An antibody Fv against a Burkholderiales ATPase with chaperone activity

This site asks a binder to handle two kinds of chemistry at once. Its helices carry acidic side chains, which are costly to take out of water without a polar partner, right beside methionines and leucines, which are best covered by something nonpolar. The target is an ATPase with chaperone activity from Burkholderiales, possibly just one domain of it.

Target sequence: MNDSITLPASFVSLYQPEGRTRPELPLREIAERHELCEDMAQMLAEPARALPLALGITEADVLERMHAVAGADDTGLSPAEATWVVRRLAELLGWPDPGA

Starting Fv: VH: EVQLVESGGGLVQPGGSLRLSCAASGFSFRRYNMNWVRQAPGKGLEWVGEIKNFVASSTTHYAESVKGRFTISRDDSKNSLYLQMNSLKTEDTAVYYCARLKKSYRVSNTKERHKSPWGQGTTVTVSS VL: DIVMTQTPLSLSVTPGQPASISCKSSQSLIDLLLKNNLNWVLQKPGQSPQRLIYEASNRASGVPDRFSGSGSGTDFTLKISRVEAEDVGVYYCMQDYGPPTFGQGTKLEIK

Structure prediction before any mutation:
Amino acid sequence: MNDSITLPASFVSLYQPEGRTRPELPLREIAERHELCEDMAQMLAEPARALPLALGITEADVLERMHAVAGADDTGLSPAEATWVVRRLAELLGWPDPGA
Amino acid sequence: EVQLVESGGGLVQPGGSLRLSCAASGFSFRRYNMNWVRQAPGKGLEWVGEIKNFVASSTTHYAESVKGRFTISRDDSKNSLYLQMNSLKTEDTAVYYCARLKKSYRVSNTKERHKSPWGQGTTVTVSS
Amino acid sequence: DIVMTQTPLSLSVTPGQPASISCKSSQSLIDLLLKNNLNWVLQKPGQSPQRLIYEASNRASGVPDRFSGSGSGTDFTLKISRVEAEDVGVYYCMQDYGPPTFGQGTKLEIK
């Protein structure tokens, strides 16, 4: 128990049926999915920061574009995971949360 | 160190079958898409196919020249990539490389994310 | 499939002189992140291929700064500012926008 992995409640909740507290996946699998999603959000931060100026679009428009990247078939992310990535990206950039 | 080592090449007759293996080490194999690339004698590089990482459910894609005859698989527990070649033709004669061609979305380290290791290759000869 | 066309197919260079290789793709390689999905790969005699340049202009680790990549969209160039004997081999452009495809290769020789 040497490497305690703290998972955000917002991420764990992606695997919880409504009305239940126990996730539908083993916690180790959820941790792997979280690491994948966090890594994608971190990787997208630099290009996303450049896009408003490069394309003359708003931060919200950039986040919509990033949602298309995260949701592409070859990423292997579920729709819920892709949405989480974009909200995490907004947090990393200091941009308004698109789900608020 | 990052290393890819192919094996299983040899001489086979047209219509025959052969299975190539690629042993990976020094990186988190399951997080990367993997590719087979071949090079016929005196010719350039030709992409053969790709198998996606476990997040993308290890889906496969193939060049038209091999579709239906070749099957790519992986065993992430053994860090191994495979190429099953059936109905071999003389034009399949080549050196076969396993390679990591695309970046990984799972790695924040820029140097590691953009590494592109290739094996030393294994030779397949298809002749009568 | 995305067709990659290299010119020239063969190049003979005096040591110390520059070299330039062109690569054209049949469609734009710019993705949604505005990255150009174009790579340069070198295969030295008797060796496996190795990546020199990724995303059109970024040198891979350990690649000397005499190698530079440029271009965007469909037109790309690899330049070697001062060719050395160790630079001999076949240079390929490769796109990773879709399923990877390679140019025909440019064989670099020393005069």
């Amino acid at each position: 128990m040497n490497d305690s992995i703290t998972l955000p409640a917002s991420f764990v909740s992606l695997y919880q049926p409504e009305g239940r507290t126990r996730p539908e996946l083993p916690l180790r699998e959820i941790a792997e999915r979280h690491e994948l999603c966090e890594d994608m959000a971190q990787m997208l931060a630099e290009p996303a920061r450049a896009l408003p100026l490069a394309l003359g679009i708003t931060e919200a428009d950039v986040l919509e574009r990033m949602h298309a990247v995260a949701g592409a078939d070859d990423t292997g992310l579920s729709p819920a995971e892709a949405t989480w990535v974009v909200r995490r990206l907004a947090e990393l950039l200091g941009w308004p949360d698109p789900g608020a | 160190e990052v290393q890819l080592v192919e094996s299983g090449g040899g001489l086979v007759q047209p219509g025959g079958s052969l299975r190539l293996s690629c042993a990976a080490s020094g990186f988190s194999f399951r997080r990367y898409n993997m590719n087979w690339v071949r090079q016929a004698p005196g010719k350039g590089l030709e992409w053969v196919g790709e198998i996606k990482n476990f997040v993308a459910s290890s889906t496969t894609h193939y060049a038209e020249s091999v579709k239906g005859r070749f099957t790519i698989s992986r065993d992430d527990s053994k860090n191994s990539l495979y190429l099953q070649m059936n109905s071999l033709k003389t034009e399949d004669t080549a050196v076969y490389y396993c390679a990591r061609l695309k970046k990984s979305y799972r790695v924040s380290n820029t140097k590691e994310r953009h590494k592109s290791p290739w094996g030393q290759g294994t030779t397949v000869t298809v002749s009568s | 499939d995305i067709v990659m066309t290299q010119t020239p197919l063969s190049l003979s260079v005096t040591p110390g002189q520059p070299a330039s290789i062109s690569c054209k793709s049949s469609q734009s390689l710019i993705d949604l992140l505005l990255k150009n999905n174009l790579n340069w790969v070198l295969q030295k005699p008797g060796q496996s291929p190795q990546r020199l340049i990724y995303e059109a202009s970024n040198r891979a680790s350990g690649v000397p700064d005499r190698f530079s990549g440029s271009g965007s969209g469909t037109d790309f160039t690899l330049k070697i500012s001062r060719v050395e004997a160790e630079d001999v081999g076949v240079y390929y452009c490769m796109q990773d926008y879709g399923p990877p495809t390679f140019g025909q290769g440019t064989k670099l020789e020393i005069k």

The structures are modelled, and every effect on binding is a computed judgment of the interface rather than a measurement. Binder residues carry H: or L: for the heavy or light chain, and target residues have no prefix. Numbering runs sequentially along each chain and follows no antibody scheme.

If H:R31S and H:A56N are made together in the starting design, binding is predicted to be poorer. H:Arg31, in CDR-H1, forms salt bridges with Glu35 and Asp39, whereas serine holds no lasting contact. In CDR-H2, H:Ala56 only grazes Asp74 and Gly76, and asparagine hydrogen bonds to their backbones. Perhaps the lost charge pairing outweighs those bonds, though the two effects are not separated here. The starting design stays.

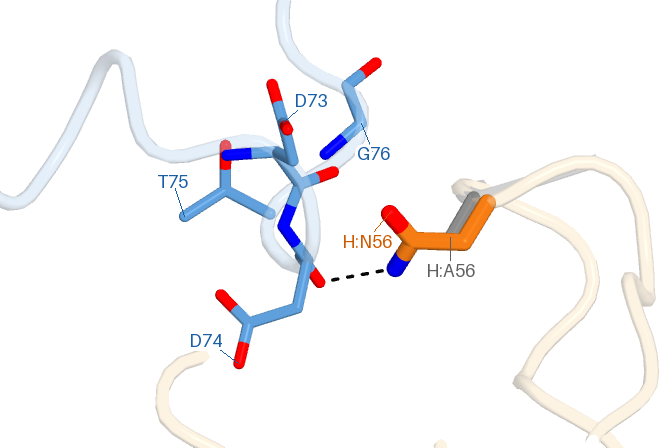
H:A56N is shown near Asp74 and Gly76, with the old side chain gray, the new one orange and target residues blue. Throughout, dashed lines are the polar contacts of just the one model drawn; the text counts only contacts that most of the models share.

If L:L32W were made in CDR-L1, modelled binding would be severely compromised. L:Leu32 lies against Arg65 and Val69 and makes a backbone hydrogen bond to Arg65. With tryptophan the complex cannot be modelled reliably, so it is only an inference that the ring is too bulky. Leucine is kept.

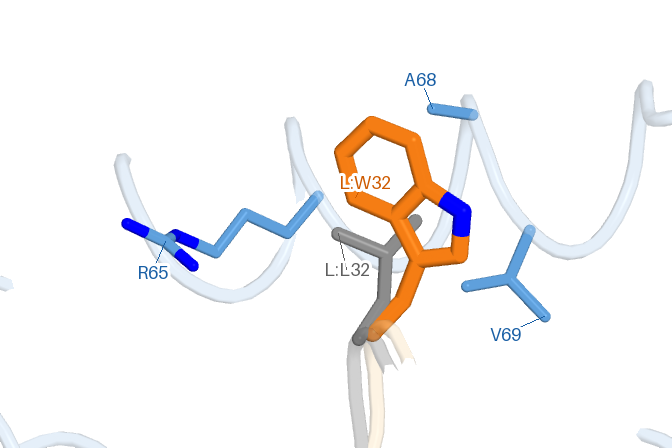
L:L32W is shown with Arg65, Ala68 and Val69.

Swapped into CDR-H3, H:Y105H leaves predicted binding about the same. Tyrosine contacts Met40 and Met43, with a hydrogen bond between its backbone and that of Met40. Histidine retains only the Met43 contact, which suggests that a smaller ring suffices. The mutation is not carried forward.

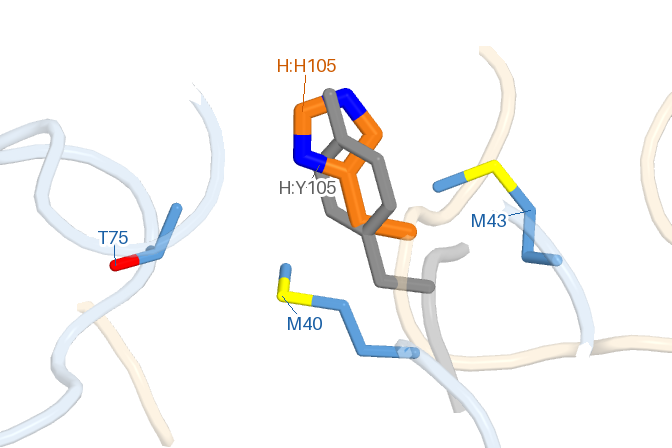
H:Y105H is shown with Met40, Met43 and Thr75.

The variant combining H:R30H and H:V107S is predicted to bind better. In CDR-H1, histidine still rests against Glu32 but replaces arginine's salt bridge with a hydrogen bond. In CDR-H3, H:Val107 just brushes Asp39, and serine brushes both Asp39 and Met43. These modest changes do not clearly explain the gain, and neither mutation can take sole credit. This becomes the best design so far.

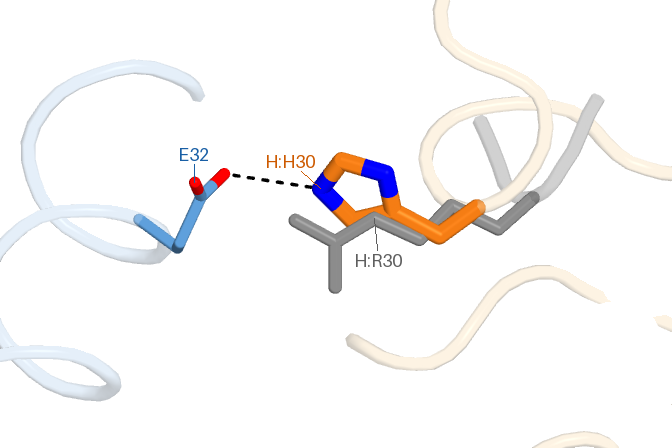
H:R30H is shown beside Glu32.

If H:F54Y is added in CDR-H2, binding is expected to be weaker. The phenylalanine ring sits against Glu32 and Leu36. Tyrosine hydrogen bonds to Glu32 but gives up that packing, and H:Arg31 also stops packing against Glu35. Satisfying the hydroxyl seems to cost the ring its seat, so phenylalanine stays.

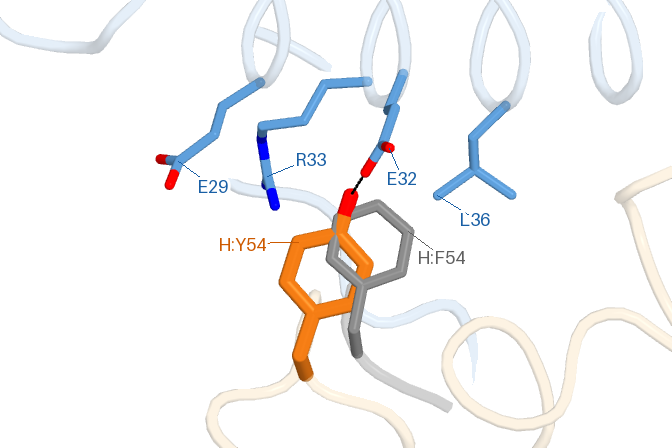
H:F54Y is shown with Glu29, Glu32, Arg33 and Leu36.

Were L:L32Y introduced, predicted binding would suffer badly. In the best design so far, leucine fits against Arg65, Ala68 and Val69 and keeps its backbone hydrogen bond. Tyrosine, like tryptophan, yields no trustworthy placement and is dropped. The two results suggest that this stretch of helix has little room for a large aromatic ring.

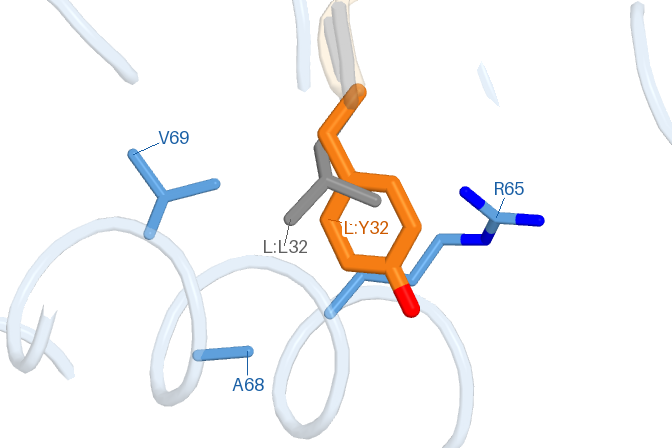
L:L32Y is shown with Arg65, Ala68 and Val69.

Put into the best design so far, H:V55N with H:R113L impairs modelled binding. In CDR-H2, asparagine preserves valine's contacts with Leu36 and Gly76 and adds a hydrogen bond to Arg33. In CDR-H3, leucine loses the Met43 contact that H:Arg113 makes. The neighbours change too: H:Arg106 gains salt bridges to Glu35 and Asp39, while H:His30 loses its hydrogen bond and H:Phe54 comes away from Glu32 and Leu36. The new polar contacts apparently fail to cover the losses, and neither mutation is kept.

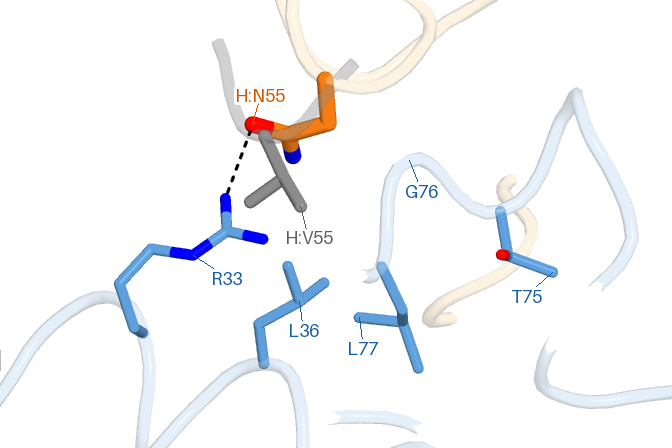
H:V55N is shown with Arg33, Leu36 and Gly76.

As for the H:F54E variant, it is computed to bind worse. Glutamate finds no stable partner where the ring meets Glu32 and Leu36, and the hydrogen bond from H:His30 to Glu32 disappears. A carboxylate is a poor cover for leucine and is probably repelled by the nearby acids. Phenylalanine remains.

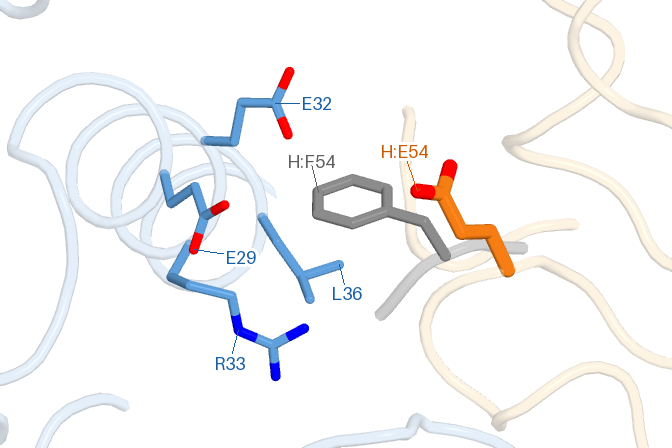
H:F54E is shown with Glu29, Glu32, Arg33 and Leu36.

If H:H30R and H:S108R are made together, binding is expected to be comparable. The restored H:Arg30 trades histidine's hydrogen bond and packing at Glu32 for a salt bridge. In CDR-H3, H:Ser108 hardly reaches Asp39 and Gln42, whereas arginine lies against both and pairs with the Asp39 carboxylate. The added salt bridges bring no net predicted benefit, and the pair is set aside.

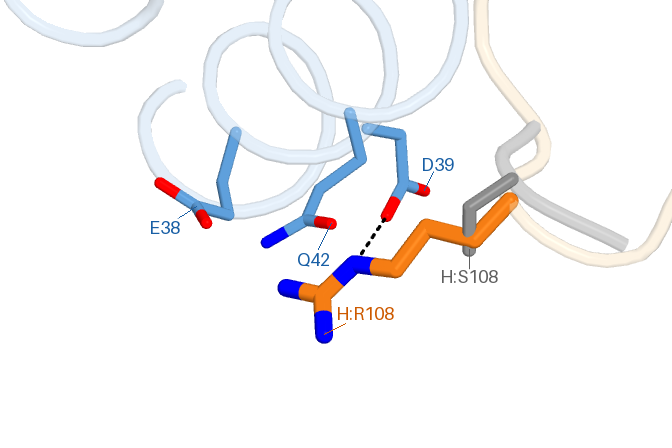
H:S108R is shown with Glu38, Asp39 and Gln42.

If L:L33F were made in CDR-L1, binding would be expected to fall sharply. L:Leu33 nestles among Leu44, Pro47 and Met66, and with phenylalanine no dependable bound structure emerges. Both side chains are hydrophobic, so size or shape is the likely problem. Leucine is retained.

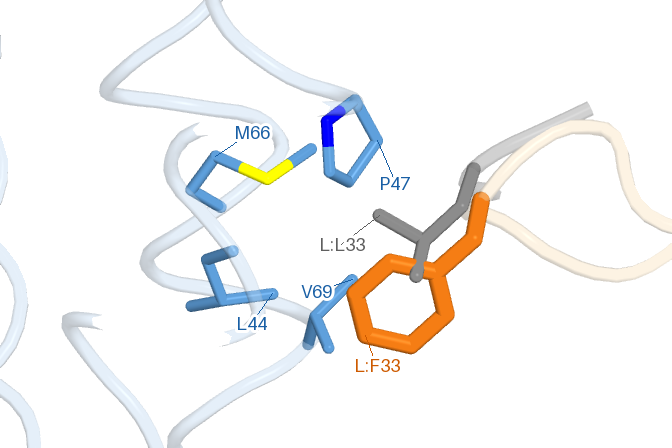
L:L33F is shown with Leu44, Pro47, Met66 and Val69.

Swapped alone into the best design so far, H:S108R boosts predicted binding. Serine's marginal contact again gives way to packing against Asp39 and Gln42 and a salt bridge with Asp39. Arginine plausibly supplies both the reach and the charge that this acidic edge needs. The contrast with the paired variant suggests that H:H30R offsets the gain there. H:Arg108 is carried forward alongside H:His30 and H:Ser107.

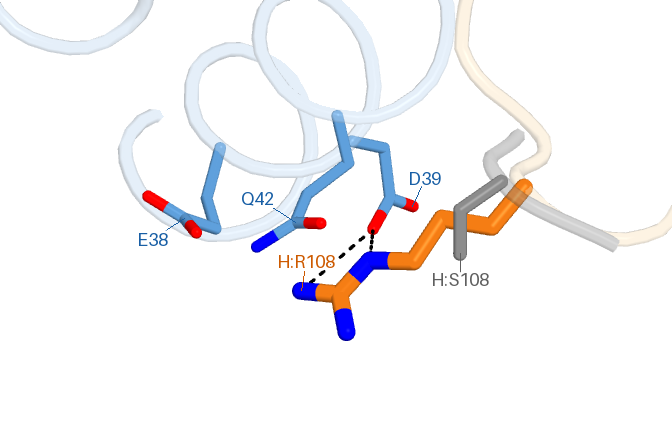
H:S108R is shown beside Glu38, Asp39 and Gln42.

The H:F54L variant is predicted to bind less well. Phenylalanine rests on Glu32 and Leu36, while leucine makes no persistent contact with the target, so being hydrophobic is apparently not enough. Tyrosine, glutamate and leucine all lose the same packing, which suggests that the position depends on the shape and reach of a plain aromatic ring. Phenylalanine is kept.

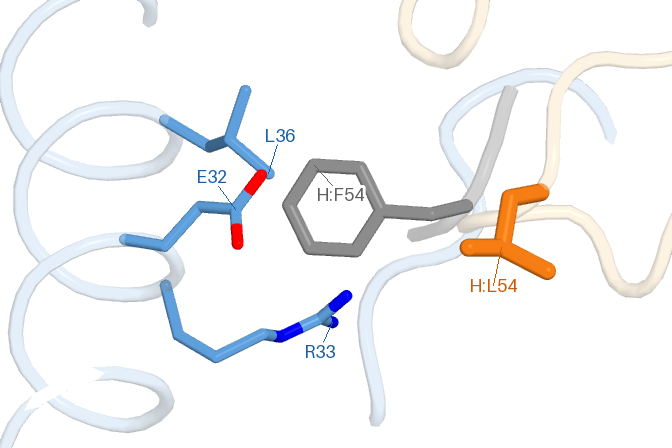
H:F54L is shown with Glu32, Arg33 and Leu36.

With H:R31S on its own, the prediction is worse binding. H:Arg31 at this point forms salt bridges with Glu32 and Glu35 and leans on Glu35 and Leu36, while serine only skims Glu32 and Arg33. Contacts appear elsewhere, including a salt bridge from H:Lys102 to Asp74, but H:Phe54 loses Glu32 and H:Arg106 loses Leu36. Both variants containing H:Ser31 thus point to a need for a long, positive side chain, and arginine stays.

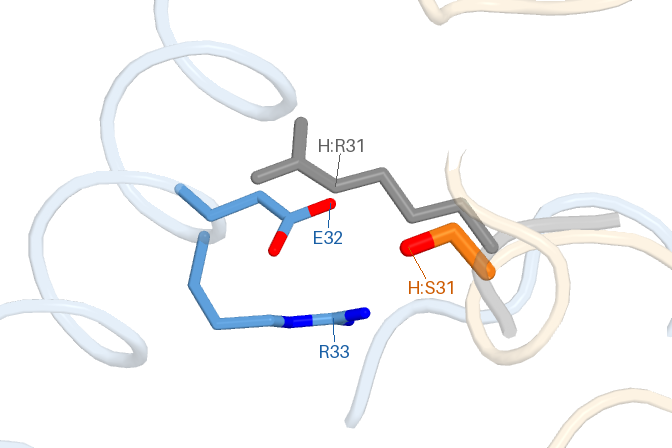
H:R31S is shown with Glu32 and Arg33, the old binder laid onto the new pose.

If H:R106F is made in CDR-H3, binding is expected to be better. Arginine contacts Leu36 and Thr75 and hydrogen bonds to the Thr75 backbone. Phenylalanine gives up that bond but still touches both residues, and it adds Met40 and Leu77. This patch is largely nonpolar despite the acids nearby, and a ring presumably fills it without the cost of burying a charge. The mutation joins the best design so far.

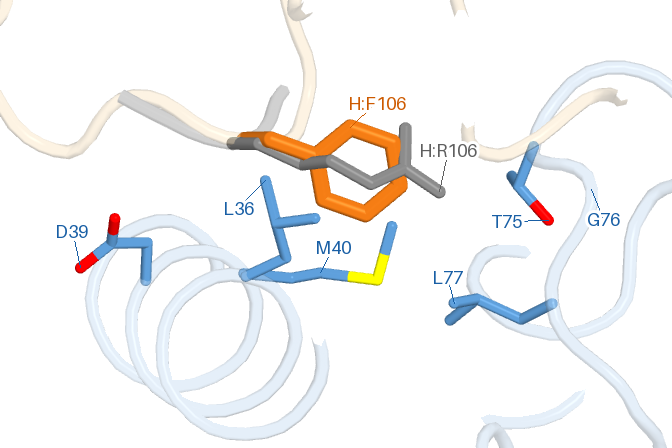
H:R106F is shown with Leu36, Met40, Thr75 and Leu77.

Were H:H30R made in this background, predicted binding would be essentially unchanged. A salt bridge to Glu32 again replaces the hydrogen bond, while H:Tyr105 picks up Asp74 and Thr75 and H:Phe106 lets go of Thr75. Either partner for Glu32 seems acceptable here, so any advantage of histidine appears to depend on context. Histidine stays.

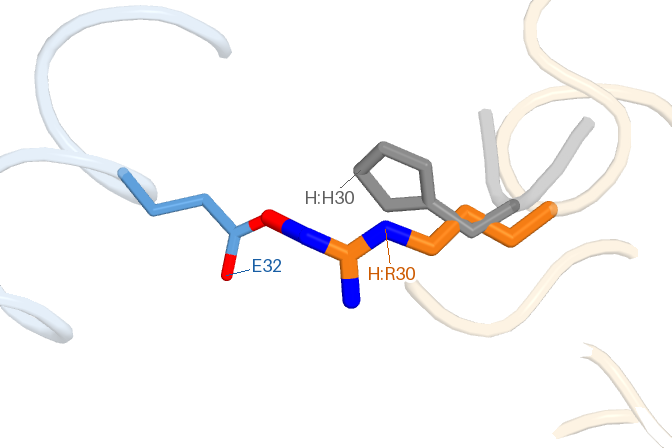
H:H30R is shown beside Glu32.

The best design overall carries H:R30H, H:R106F, H:V107S and H:S108R. It is predicted to bind far better than the start, with a confidently modelled interface.

Final Fv: VH: EVQLVESGGGLVQPGGSLRLSCAASGFSFHRYNMNWVRQAPGKGLEWVGEIKNFVASSTTHYAESVKGRFTISRDDSKNSLYLQMNSLKTEDTAVYYCARLKKSYFSRNTKERHKSPWGQGTTVTVSS VL: DIVMTQTPLSLSVTPGQPASISCKSSQSLIDLLLKNNLNWVLQKPGQSPQRLIYEASNRASGVPDRFSGSGSGTDFTLKISRVEAEDVGVYYCMQDYGPPTFGQGTKLEIK

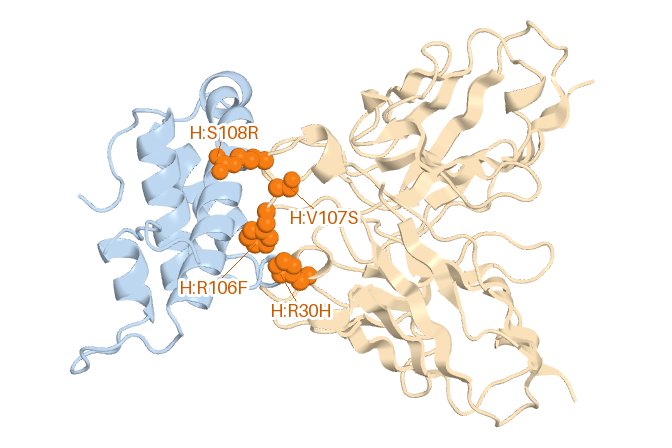
The whole final complex is shown with the target pale blue, the binder pale orange and the side chains that differ from the start as orange spheres.

The predictions favor a binder that matches this surface patch by patch. The acidic side wants long, positive side chains, with H:Arg31 reaching Glu35 and Asp39 and H:Arg108 reaching Asp39, plus a polar partner for Glu32 such as H:His30. Around Leu36, the preference is for nonpolar rings, H:Phe54 and H:Phe106, with H:Val55 alongside. H:Tyr105 and H:Arg113 cover Met43, and histidine can stand in for that tyrosine. On the light chain, L:Leu32, L:Leu33 and the unvaried L:Leu34 lay aliphatic side chains on the mostly hydrophobic surface from Leu44 to Val69. The predictions argue against aromatic replacements for L:Leu32 or L:Leu33, against shortening H:Arg31 to serine, and against giving up the packing of H:Phe54, even in exchange for a hydrogen bond.